The target is a gamma-glutamylcyclotransferase AIG2-like domain-containing protein from Verrucomicrobiota, possibly a single domain of it: MNDELKTRVFVYGTLKPGGRYHEKFCGGFNFQFQPAKVRGQLFDFPHLNYPGATEVQNNWIQGMLLLFAEPPSQVLPALDELEGFSPDREPQLNEYYRKEVPVYDQDSEKSIGQGWCYFMNQERICKDGGIPISAGSWEEGEPA

The starting binder is an antibody Fv, numbered sequentially along each chain: VH: EVQLQQSGTVLARPGTSVKMSCKASGYDFDHGGVHWVKQRPGQGLEWIGSINVKNGTANYKQKFKGKAKLTAVTSASTAYMEVNSLTNEDSAVYYCTRRYYTPTLGYWGQGTLVTVSA VL: DIQMTQTTSSLSASLGDRVTIGCRASQDILQNLNWYQQKPDGAVRLLIYYGQMLASGVPSRFSGSGSGTHFSLTISNLEQEDIGTYFCHQNFFLKWTFGSGTKLEIK

Folding the sequences together gives this model.
């Protein structure tokens, strides 16, 4: 435990282990992962095949906490790059922001520390036709 | 399908170096990581380190720092490991492996046998 | 320095048997425990990751359980092709370590 896990990132969409962008953006780093959740509201964009999230505190977003050995200066720019790789994404999708938030164990709801999480503003959710996911879990659709 | 094809058996003398290869096919070798694992005869598996093939950054288990050198050539879809200053303790099978859909080592090469003899 | 201990170094069983292979971690690793099979010819494949997740293409007769420091791999309805050595592996701490292996033989 005393080896440095320097960067903690909560993922809920295509960056989850098994997701279509996970290996490209995470796989070159040394990391471990565990199921986790954060406060917020998850949205699906059915014809875009990726989710978005807002910071509202009245629901849970289920996902994975990734714990990287590398510092934030290496990890976060690599993950930020994702906004440039969606073939269906408008240039304005670069308006995603990231924030450190409390992360909780999925089952016990006990705090397991802080982690970075990517959010959208509500205006973007509405513009892209986001559909709330009340269960808080997003599953990747099958490729065409 | 994903394949990792490793270079052939090496017979080496003490004090020399060996450089072995791991050629990838079936996926884009411009991102992700390649890991290397050592297995001495009759013993278990030991992680050596990994390389990020996009930026060339390598990470090593402490005992292999300075002993092993990991590199990658993306245009050749090939990762390399060089082991220097060979001794009998370096006689082993060396595997290359990588994550793909799993967060751990889901694809393995067939191994390269290195035998160091006086 | 995480030690991964497989106290059973070899195991002999009959076709159709249910076998269980144990693995202990010297520290709490949550569910960051993976299982690999090494065939007699040296080929290695992933069976189980994150304690209980079945890797793609692995028969459902393989299953993993446990968390924290105690883990097991269970093989139901043992088949001839299951001969080999089974290793546990922790990837929770950056200095990844493997267990010493449990060799499975069919009698």
């Amino acid at each position: 435990m005393n080896d440095e896990l320097k960067t903690r990132v909560f993922v809920y969409g295509t960056l989850k282990p098994g997701g279509r962008y996970h290996e490209k953006f995470c796989g070159g780093f040394n990391f471990q992962f565990q199921p986790a959740k954060v406060r917020g509201q998850l949205f699906d964009f059915p014809h875009l095949n990726y989710p978005g999230a807002t910071e509202v505190q009245n629901n849970w977003i289920q996902g994975m906490l990734l714990l990287f050995a590398e510092p934030p200066s290496q990890v976060l720019p690599a993950l930020d790059e994702l906004e440039g790789f969606s073939p269906d994404r408008e240039p304005q999708l670069n308006e995603y922001y990231r924030k450190e938030v409390p992360v909780y164990d999925q089952d016990s709801e006990k705090s397991i520390g802080q982690g970075w999480c990517y959010f959208m503003n509500q205006e973007r959710i509405c513009k892209d036709g986001g559909i709330p996911i009340s269960a808080g879990s997003w599953e990747e659709g099958e490729p065409a | 399908e994903v394949q990792l094809q490793q270079s052939g058996t090496v017979l080496a003398r003490p004090g020399t170096s060996v450089k072995m290869s791991c050629k990838a096919s079936g996926y884009d070798f411009d991102h992700g990581g390649v890991h290397w694992v050592k297995q001495r005869p009759g013993q278990g598996l030991e992680w050596i380190g990994s390389i990020n093939v996009k930026n060339g950054t390598a990470n090593y288990k402490q005992k292999f720092k300075g002993k092993a050198k990991l590199t990658a050539v993306t245009s050749a879809s090939t990762a390399y490991m060089e082991v220097n200053s060979l001794t009998n303790e370096d006689s082993a099978v060396y595997y290359c492996t990588r994550r793909y859909y799993t967060p751990t080592l889901g694809y393995w090469g067939q191994g390269t046998l290195v035998t160091v003899s006086a | 320095d995480i030690q991964m201990t497989q106290t059973t170094s070899s195991l002999s069983a009959s076709l159709g048997d249910r076998v269980t292979i144990g693995c202990r971690a010297s520290q709490d690793i949550l569910q960051n425990l993976n299982w690999y099979q090494q065939k007699p010819d040296g080929a290695v494949r992933l069976l189980i990751y994150y304690g209980q997740m079945l890797a793609s293409g692995v028969p459902s007769r393989f299953s993993g359980s446990g968390s924290g420091t105690h883990f097991s791999l269970t093989i139901s309805n043992l088949e001839q092709e299951d001969i080999g050595t089974y290793f546990c592996h922790q990837n929770f701490f950056l200095k990844w370590t493997f267990g010493s292996g449990t060799k499975l033989e069919i009698k």

The target site spans helical H22 and E23, a strand from F31 to P35, and loops that include the N-terminus, P17 to G19, G27 to N30, and A69. At the start, the heavy chain reaches the helix, neighboring loops and strand, while the light chain meets the strand and L5.

All structures and outcomes here are computed predictions, and none comes from an assay. Each candidate is built on and compared with the template, the best design so far.

## Candidate 1

Q: What does heavy-chain T102G do?

A: It ranks higher. In CDR-H3, threonine makes no lasting contact, while glycine grazes target P17, H22 and F31. Heavy-chain Y101 takes over from P103 against target P17, and heavy-chain P103 and R99 gain packing on target F31 and G27, respectively. Light-chain Y50 loses target P35. Small, flexible glycine probably lets the loop settle closer. The edit joins the template.

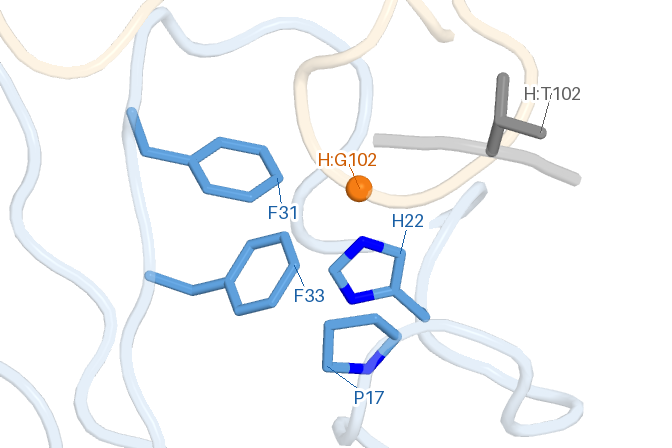
Heavy-chain T102G near target P17, H22, F31 and F33, with the old binder laid onto the new pose; old side chains are gray, new ones orange and target residues blue. Here and below, any dashes link polar atoms that lie close in one sampled model; the description keeps to bonds found in a majority of the models.

## Candidate 2

Q: How does heavy-chain Y101F + light-chain N32R fare?

A: The calculation strongly disfavors it. In the template, heavy-chain Y101 rests on target P17, G18 and F33, and light-chain N32, in CDR-L1, brushes target Q32 and F33. The candidate cannot be placed reliably, so its contacts are unknown. Either the lost hydroxyl or the long, charged arginine could be responsible.

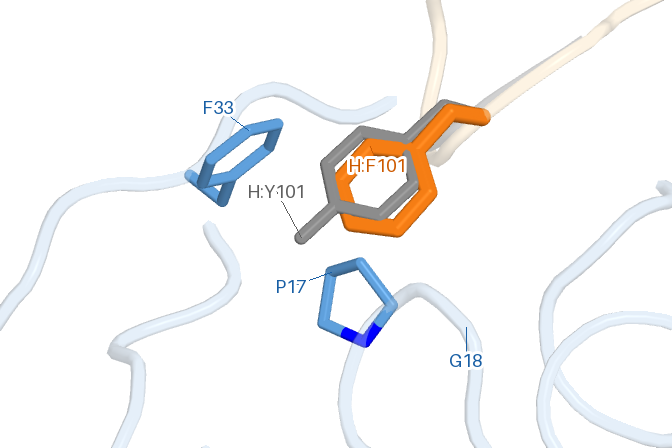
Heavy-chain Y101F, laid onto the earlier pose, with target P17, G18 and F33.

## Candidate 3

Q: What comes of heavy-chain K54H + P103A?

A: This pair ranks far lower, and its binding position is uncertain. K54, in CDR-H2, has only a faint contact with target E81, whereas P103 sits against target F31 and F33. Alanine would give up proline's stiffness and some nonpolar surface, a plausible cost, though neither edit is tested alone.

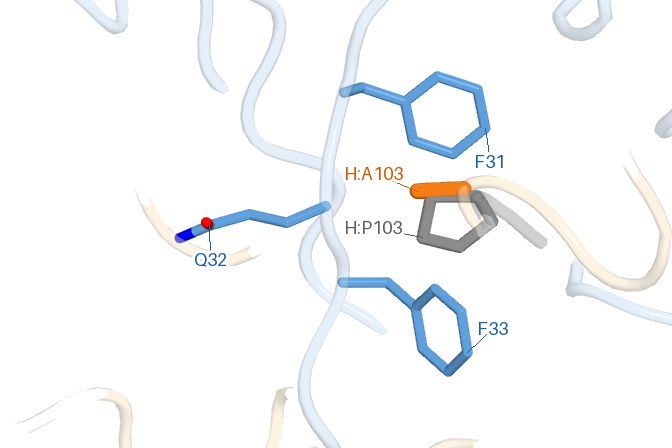
Heavy-chain P103A with target F31, Q32 and F33.

## Candidate 4

Q: What happens with heavy-chain G32F + A58T + light-chain L94F?

A: The ranking is essentially unchanged, and the template stays. In CDR-H1, heavy-chain G32 skims target G27 and G28, while phenylalanine lies against target E23. Heavy-chain position 58 makes no steady contact either way. In CDR-L3, light-chain F94 keeps leucine's contacts with target L5, N30, F31 and A69 and adds Q32.

Heavy-chain H31 and K54 gain hydrogen bonds to the target backbone, but heavy-chain R98 loses its salt bridge to target E23, and Y101 leaves target P17. Gains and losses may cancel.

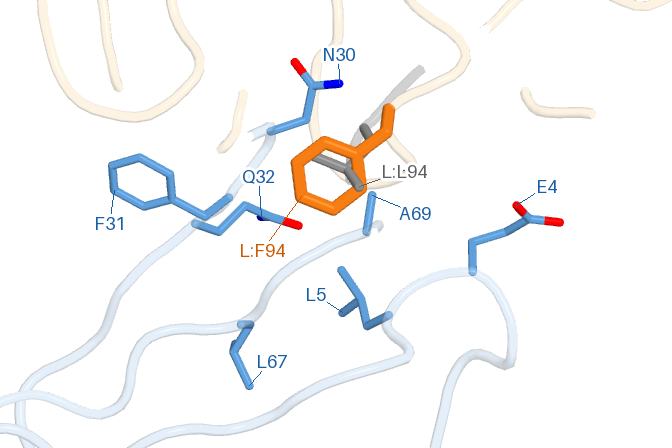
Light-chain L94F with target E4, L5, N30, F31, Q32, L67 and A69.

## Candidate 5

Q: How does light-chain Y50R + F92Y compare?

A: The predicted effect is neutral, so neither edit is kept. In CDR-L2, arginine lies against target F33 as tyrosine does, perhaps because its long chain and flat charged tip can also cover a ring. Light-chain Y92 retains phenylalanine's packing on target Q32 and adds a hydrogen bond through its own backbone, without evident benefit.

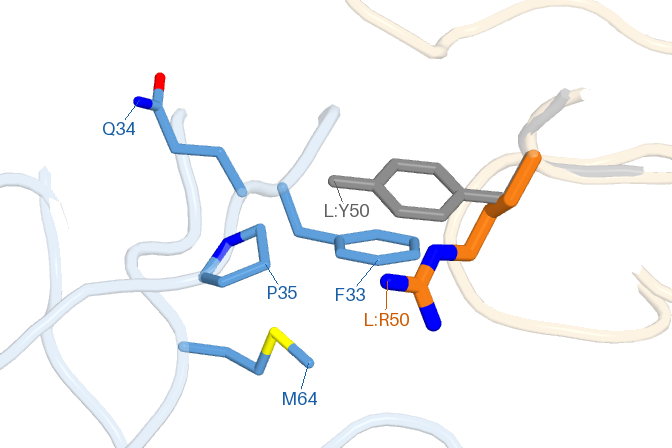
Light-chain Y50R with target F33, Q34, P35 and M64.

## Candidate 6

Q: What about light-chain Y50V?

A: Its predicted effect is strongly negative. Tyrosine covers target F33, but with valine no dependable arrangement of the complex emerges. Since arginine is tolerated in candidate 5, reach and breadth seem more important here than being aromatic or simply nonpolar.

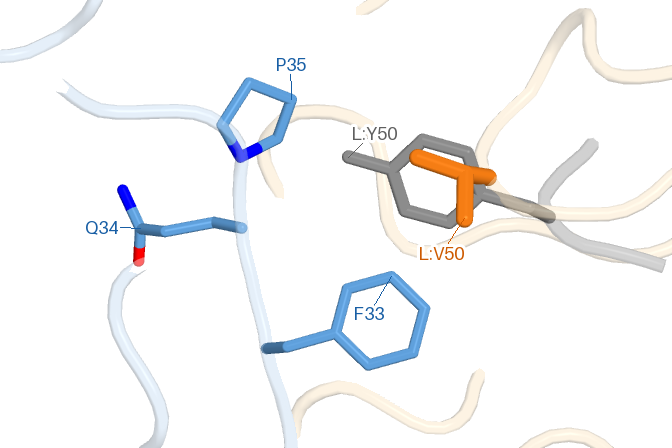
Light-chain Y50V with target F33, Q34 and P35.

## Candidate 7

Q: What does heavy-chain Y101D do?

A: It ranks far below the template, with no trustworthy placement. The edit removes the ring that lies on target P17, G18 and F33. It also brings a negative charge to a largely nonpolar patch near acidic target E23, which may be the greater problem.

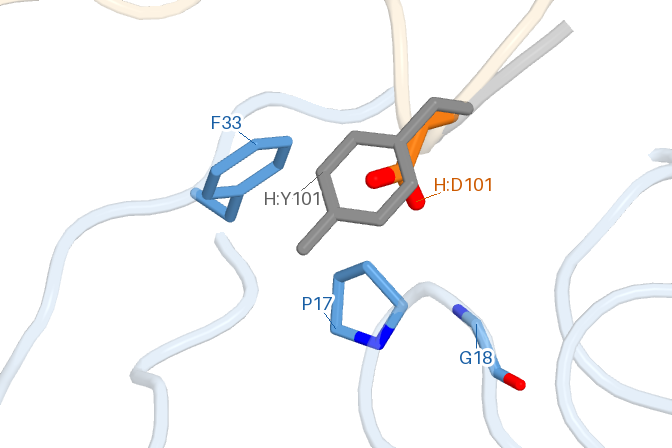
Heavy-chain Y101D with target P17, G18 and F33.

## Candidate 8

Q: How does heavy-chain G32T + G102W fare?

A: It is heavily disfavored by the calculation, which leaves the docking unresolved. Both glycines lightly touch the target, G32 at G27 and G28, and G102 at P17, H22 and F31. Position 32 accepts phenylalanine in candidate 4, so crowding by tryptophan at 102 is the likelier cause, though unproven.

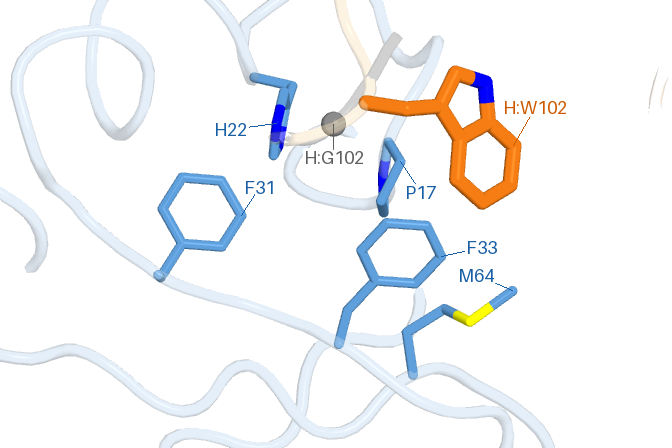
Heavy-chain G102W with target P17, H22, F31, F33 and M64.

## Candidate 9

Q: What is the effect of heavy-chain G33L + light-chain N91L?

A: The calculation favors it, and both edits enter the template. In CDR-H1, leucine trades glycine's backbone hydrogen bond with target G27 for packing on target G28, which heavy-chain N52 gives up. Light-chain position 91, in CDR-L3, only grazes target Q32 before and after, and light-chain Y50 regains target P35. Leucine may suit the exposed backbone of the target's glycine loop, but the credit cannot be divided between the edits.

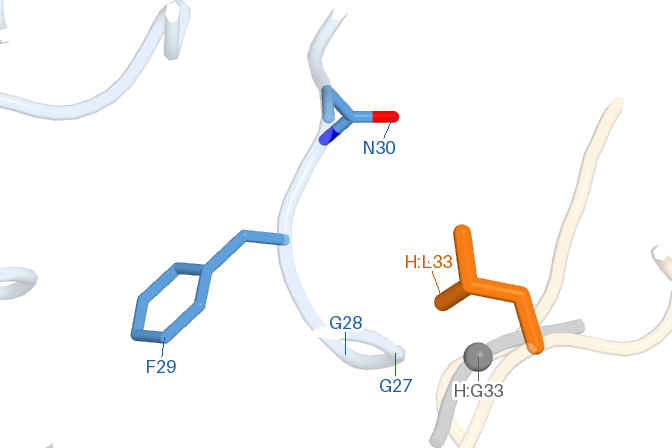
Heavy-chain G33L with target G27, G28, F29 and N30.

## Candidate 10

Q: Where does heavy-chain R98E + light-chain F93W rank?

A: Lower than the template. Heavy-chain R98, in CDR-H3, is only just in contact with target E23, and glutamate has no stable partner. Heavy-chain R99 forms a salt bridge to that residue, while H31 loses its packing there. Light-chain W93 keeps its backbone hydrogen bond to target Q32 and shifts its packing from target N2 to L5 and Q32. Charge repulsion near target E23 is a reasonable suspect, but tryptophan may contribute.

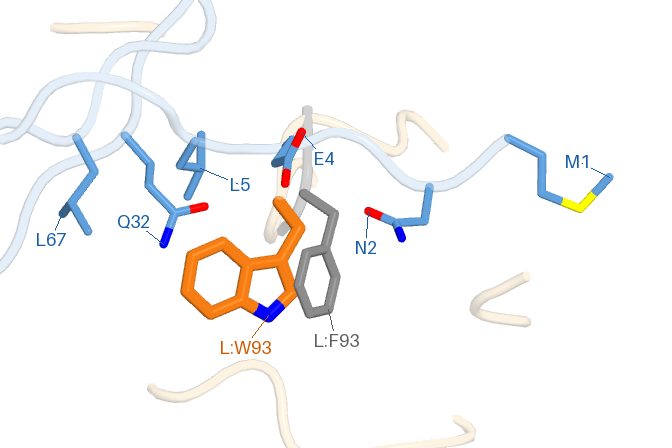
Light-chain F93W with target M1, N2, E4, L5, Q32 and L67.

## Candidate 11

Q: What follows from heavy-chain Y101N + light-chain L91N + L94F?

A: The predicted effect is negative. Heavy-chain N101 leaves target P17 and F33, keeps G18, and meets E23 through packing and a backbone hydrogen bond. Light-chain N91 turns a faint contact with target Q32 into a backbone hydrogen bond. Light-chain F94 exchanges target F31 for packing and a backbone hydrogen bond at target E4.

Heavy-chain H31 gains a hydrogen bond to target E23, while heavy-chain R99 loses one to target G27. These contacts do not clearly explain the decline.

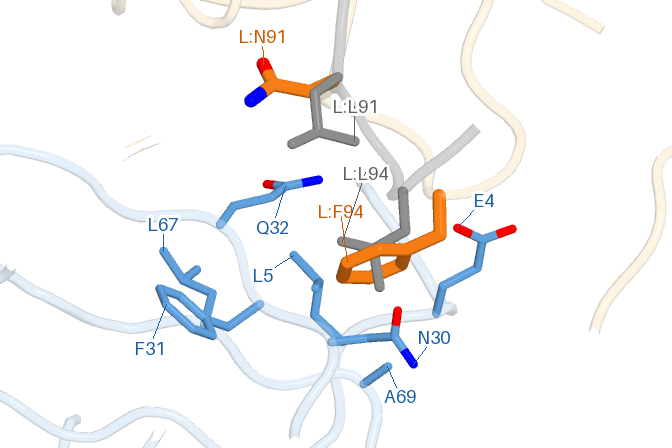
Light-chain L94F and L91N with target E4, L5, N30, F31, Q32, L67 and A69.

## Candidate 12

Q: How does heavy-chain G32P + Y101N compare?

A: It ranks much lower, and the complex cannot be modelled with confidence. The template's G32 skims target G27 and G28, and its Y101 covers target P17, G18 and F33. Asparagine still permits docking in candidate 11, which suggests that rigid proline distorts CDR-H1.

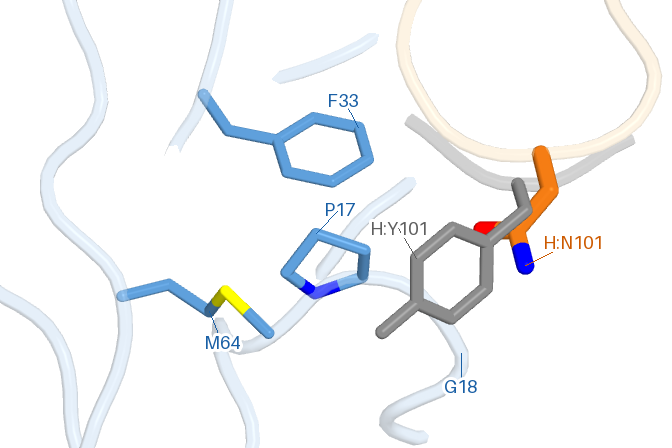
Heavy-chain Y101N with target P17, G18, F33 and M64.

## Candidate 13

Q: What happens with heavy-chain G102T + light-chain F93N?

A: The calculation sharply disfavors the pair and finds no convincing fit. Threonine returns where glycine brushes target P17, H22, E23 and F31. Asparagine removes the ring resting on target N2, at a residue whose backbone bonds to target Q32. The starting design docks with threonine, so reverting heavy-chain position 102 may not explain the whole drop.

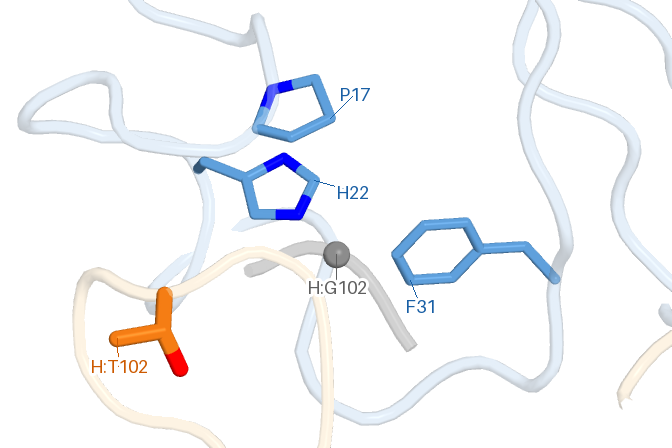
Heavy-chain G102T, laid onto the earlier pose, with target P17, H22 and F31.

## Candidate 14

Q: What does heavy-chain V34M + Y101N + light-chain L30R do?

A: It ranks higher and becomes the template. Heavy-chain N101 swaps tyrosine's contacts with target P17, G18 and F33 for packing and a backbone hydrogen bond at target E23. Heavy-chain position 34, in CDR-H1, stays clear of the target. In CDR-L1, light-chain R30 just reaches target M1, where leucine has no steady contact.

Heavy-chain H31 leaves target K24 for G27 and a hydrogen bond to E23. Heavy-chain L33 moves from target G28 to N30, and heavy-chain N52 loses its hydrogen bond to target G28. Similar shifts accompany Y101N in candidate 11, so the accompanying edits appear to decide the outcome.

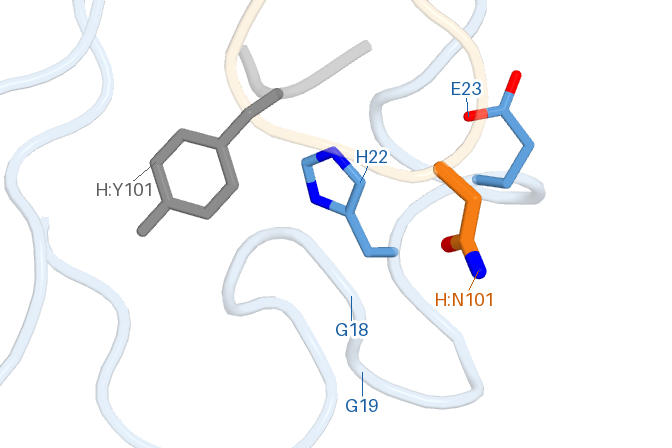
Heavy-chain Y101N with target G18, G19, H22 and E23, the old binder laid onto the new pose.

## Candidate 15

Q: How does heavy-chain G102F + P103F + light-chain N32D fare?

A: The predicted effect is strongly negative, with no reliable binding geometry. In the template, heavy-chain G102 skims target P17, G18, H22 and F31, heavy-chain P103 rests on target P17 and F33, and light-chain N32 brushes target Q32 and F33. Adjacent phenylalanines could overfill this space, although the new charge may also matter.

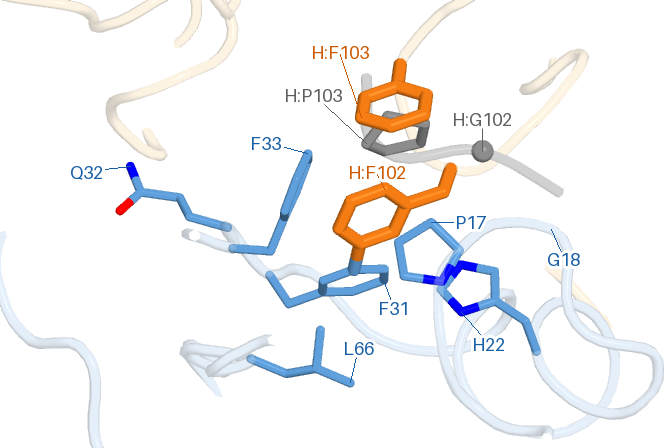
Heavy-chain G102F and P103F with target P17, G18, H22, F31, Q32, F33 and L66.

## The resulting design

Candidate 14 is the best overall: VH: EVQLQQSGTVLARPGTSVKMSCKASGYDFDHGLMHWVKQRPGQGLEWIGSINVKNGTANYKQKFKGKAKLTAVTSASTAYMEVNSLTNEDSAVYYCTRRYNGPTLGYWGQGTLVTVSA VL: DIQMTQTTSSLSASLGDRVTIGCRASQDIRQNLNWYQQKPDGAVRLLIYYGQMLASGVPSRFSGSGSGTHFSLTISNLEQEDIGTYFCHQLFFLKWTFGSGTKLEIK

It carries heavy-chain G33L + V34M + Y101N + T102G and light-chain L30R + N91L. It ranks far above the start, and its predicted interface is moderately confident.

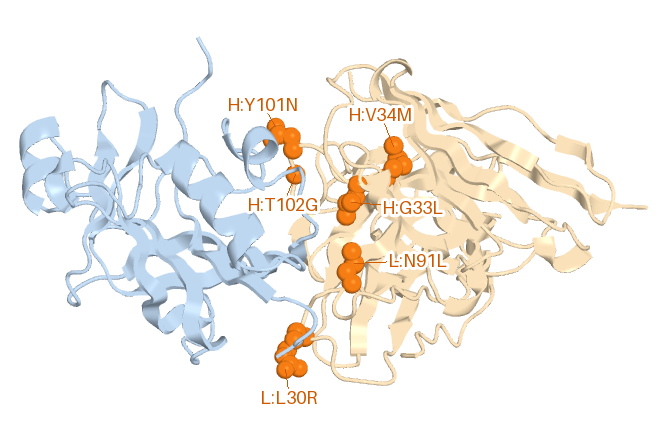
The whole final complex, with the target pale blue, the binder pale orange and side chains that differ from the start as orange spheres.

## What this target wants

Around target E23, the predictions favor polar and positive partners: heavy-chain H31 hydrogen-bonds, R98 forms a salt bridge, Y100 packs, and N101 bonds through its backbone. That asparagine is favored only alongside heavy-chain M34 and light-chain R30.

Near target P17, F31 and F33, they favor a compact CDR-H3, with heavy-chain G102 and P103 and with R99 against target F31. Target F33 to P35 suits a large side chain such as light-chain Y50, supported by Y49. Heavy-chain L33 covers target N30, while the backbones of light-chain L91, F92 and L94 hold target Q32, N2 and E4.

Single edits argue against aspartate at heavy-chain 101 and valine at light-chain 50. Combined edits suggest, less firmly, avoiding glutamate at heavy-chain 98, proline at heavy-chain 32, bulk at heavy-chain 102 and replacement of heavy-chain P103.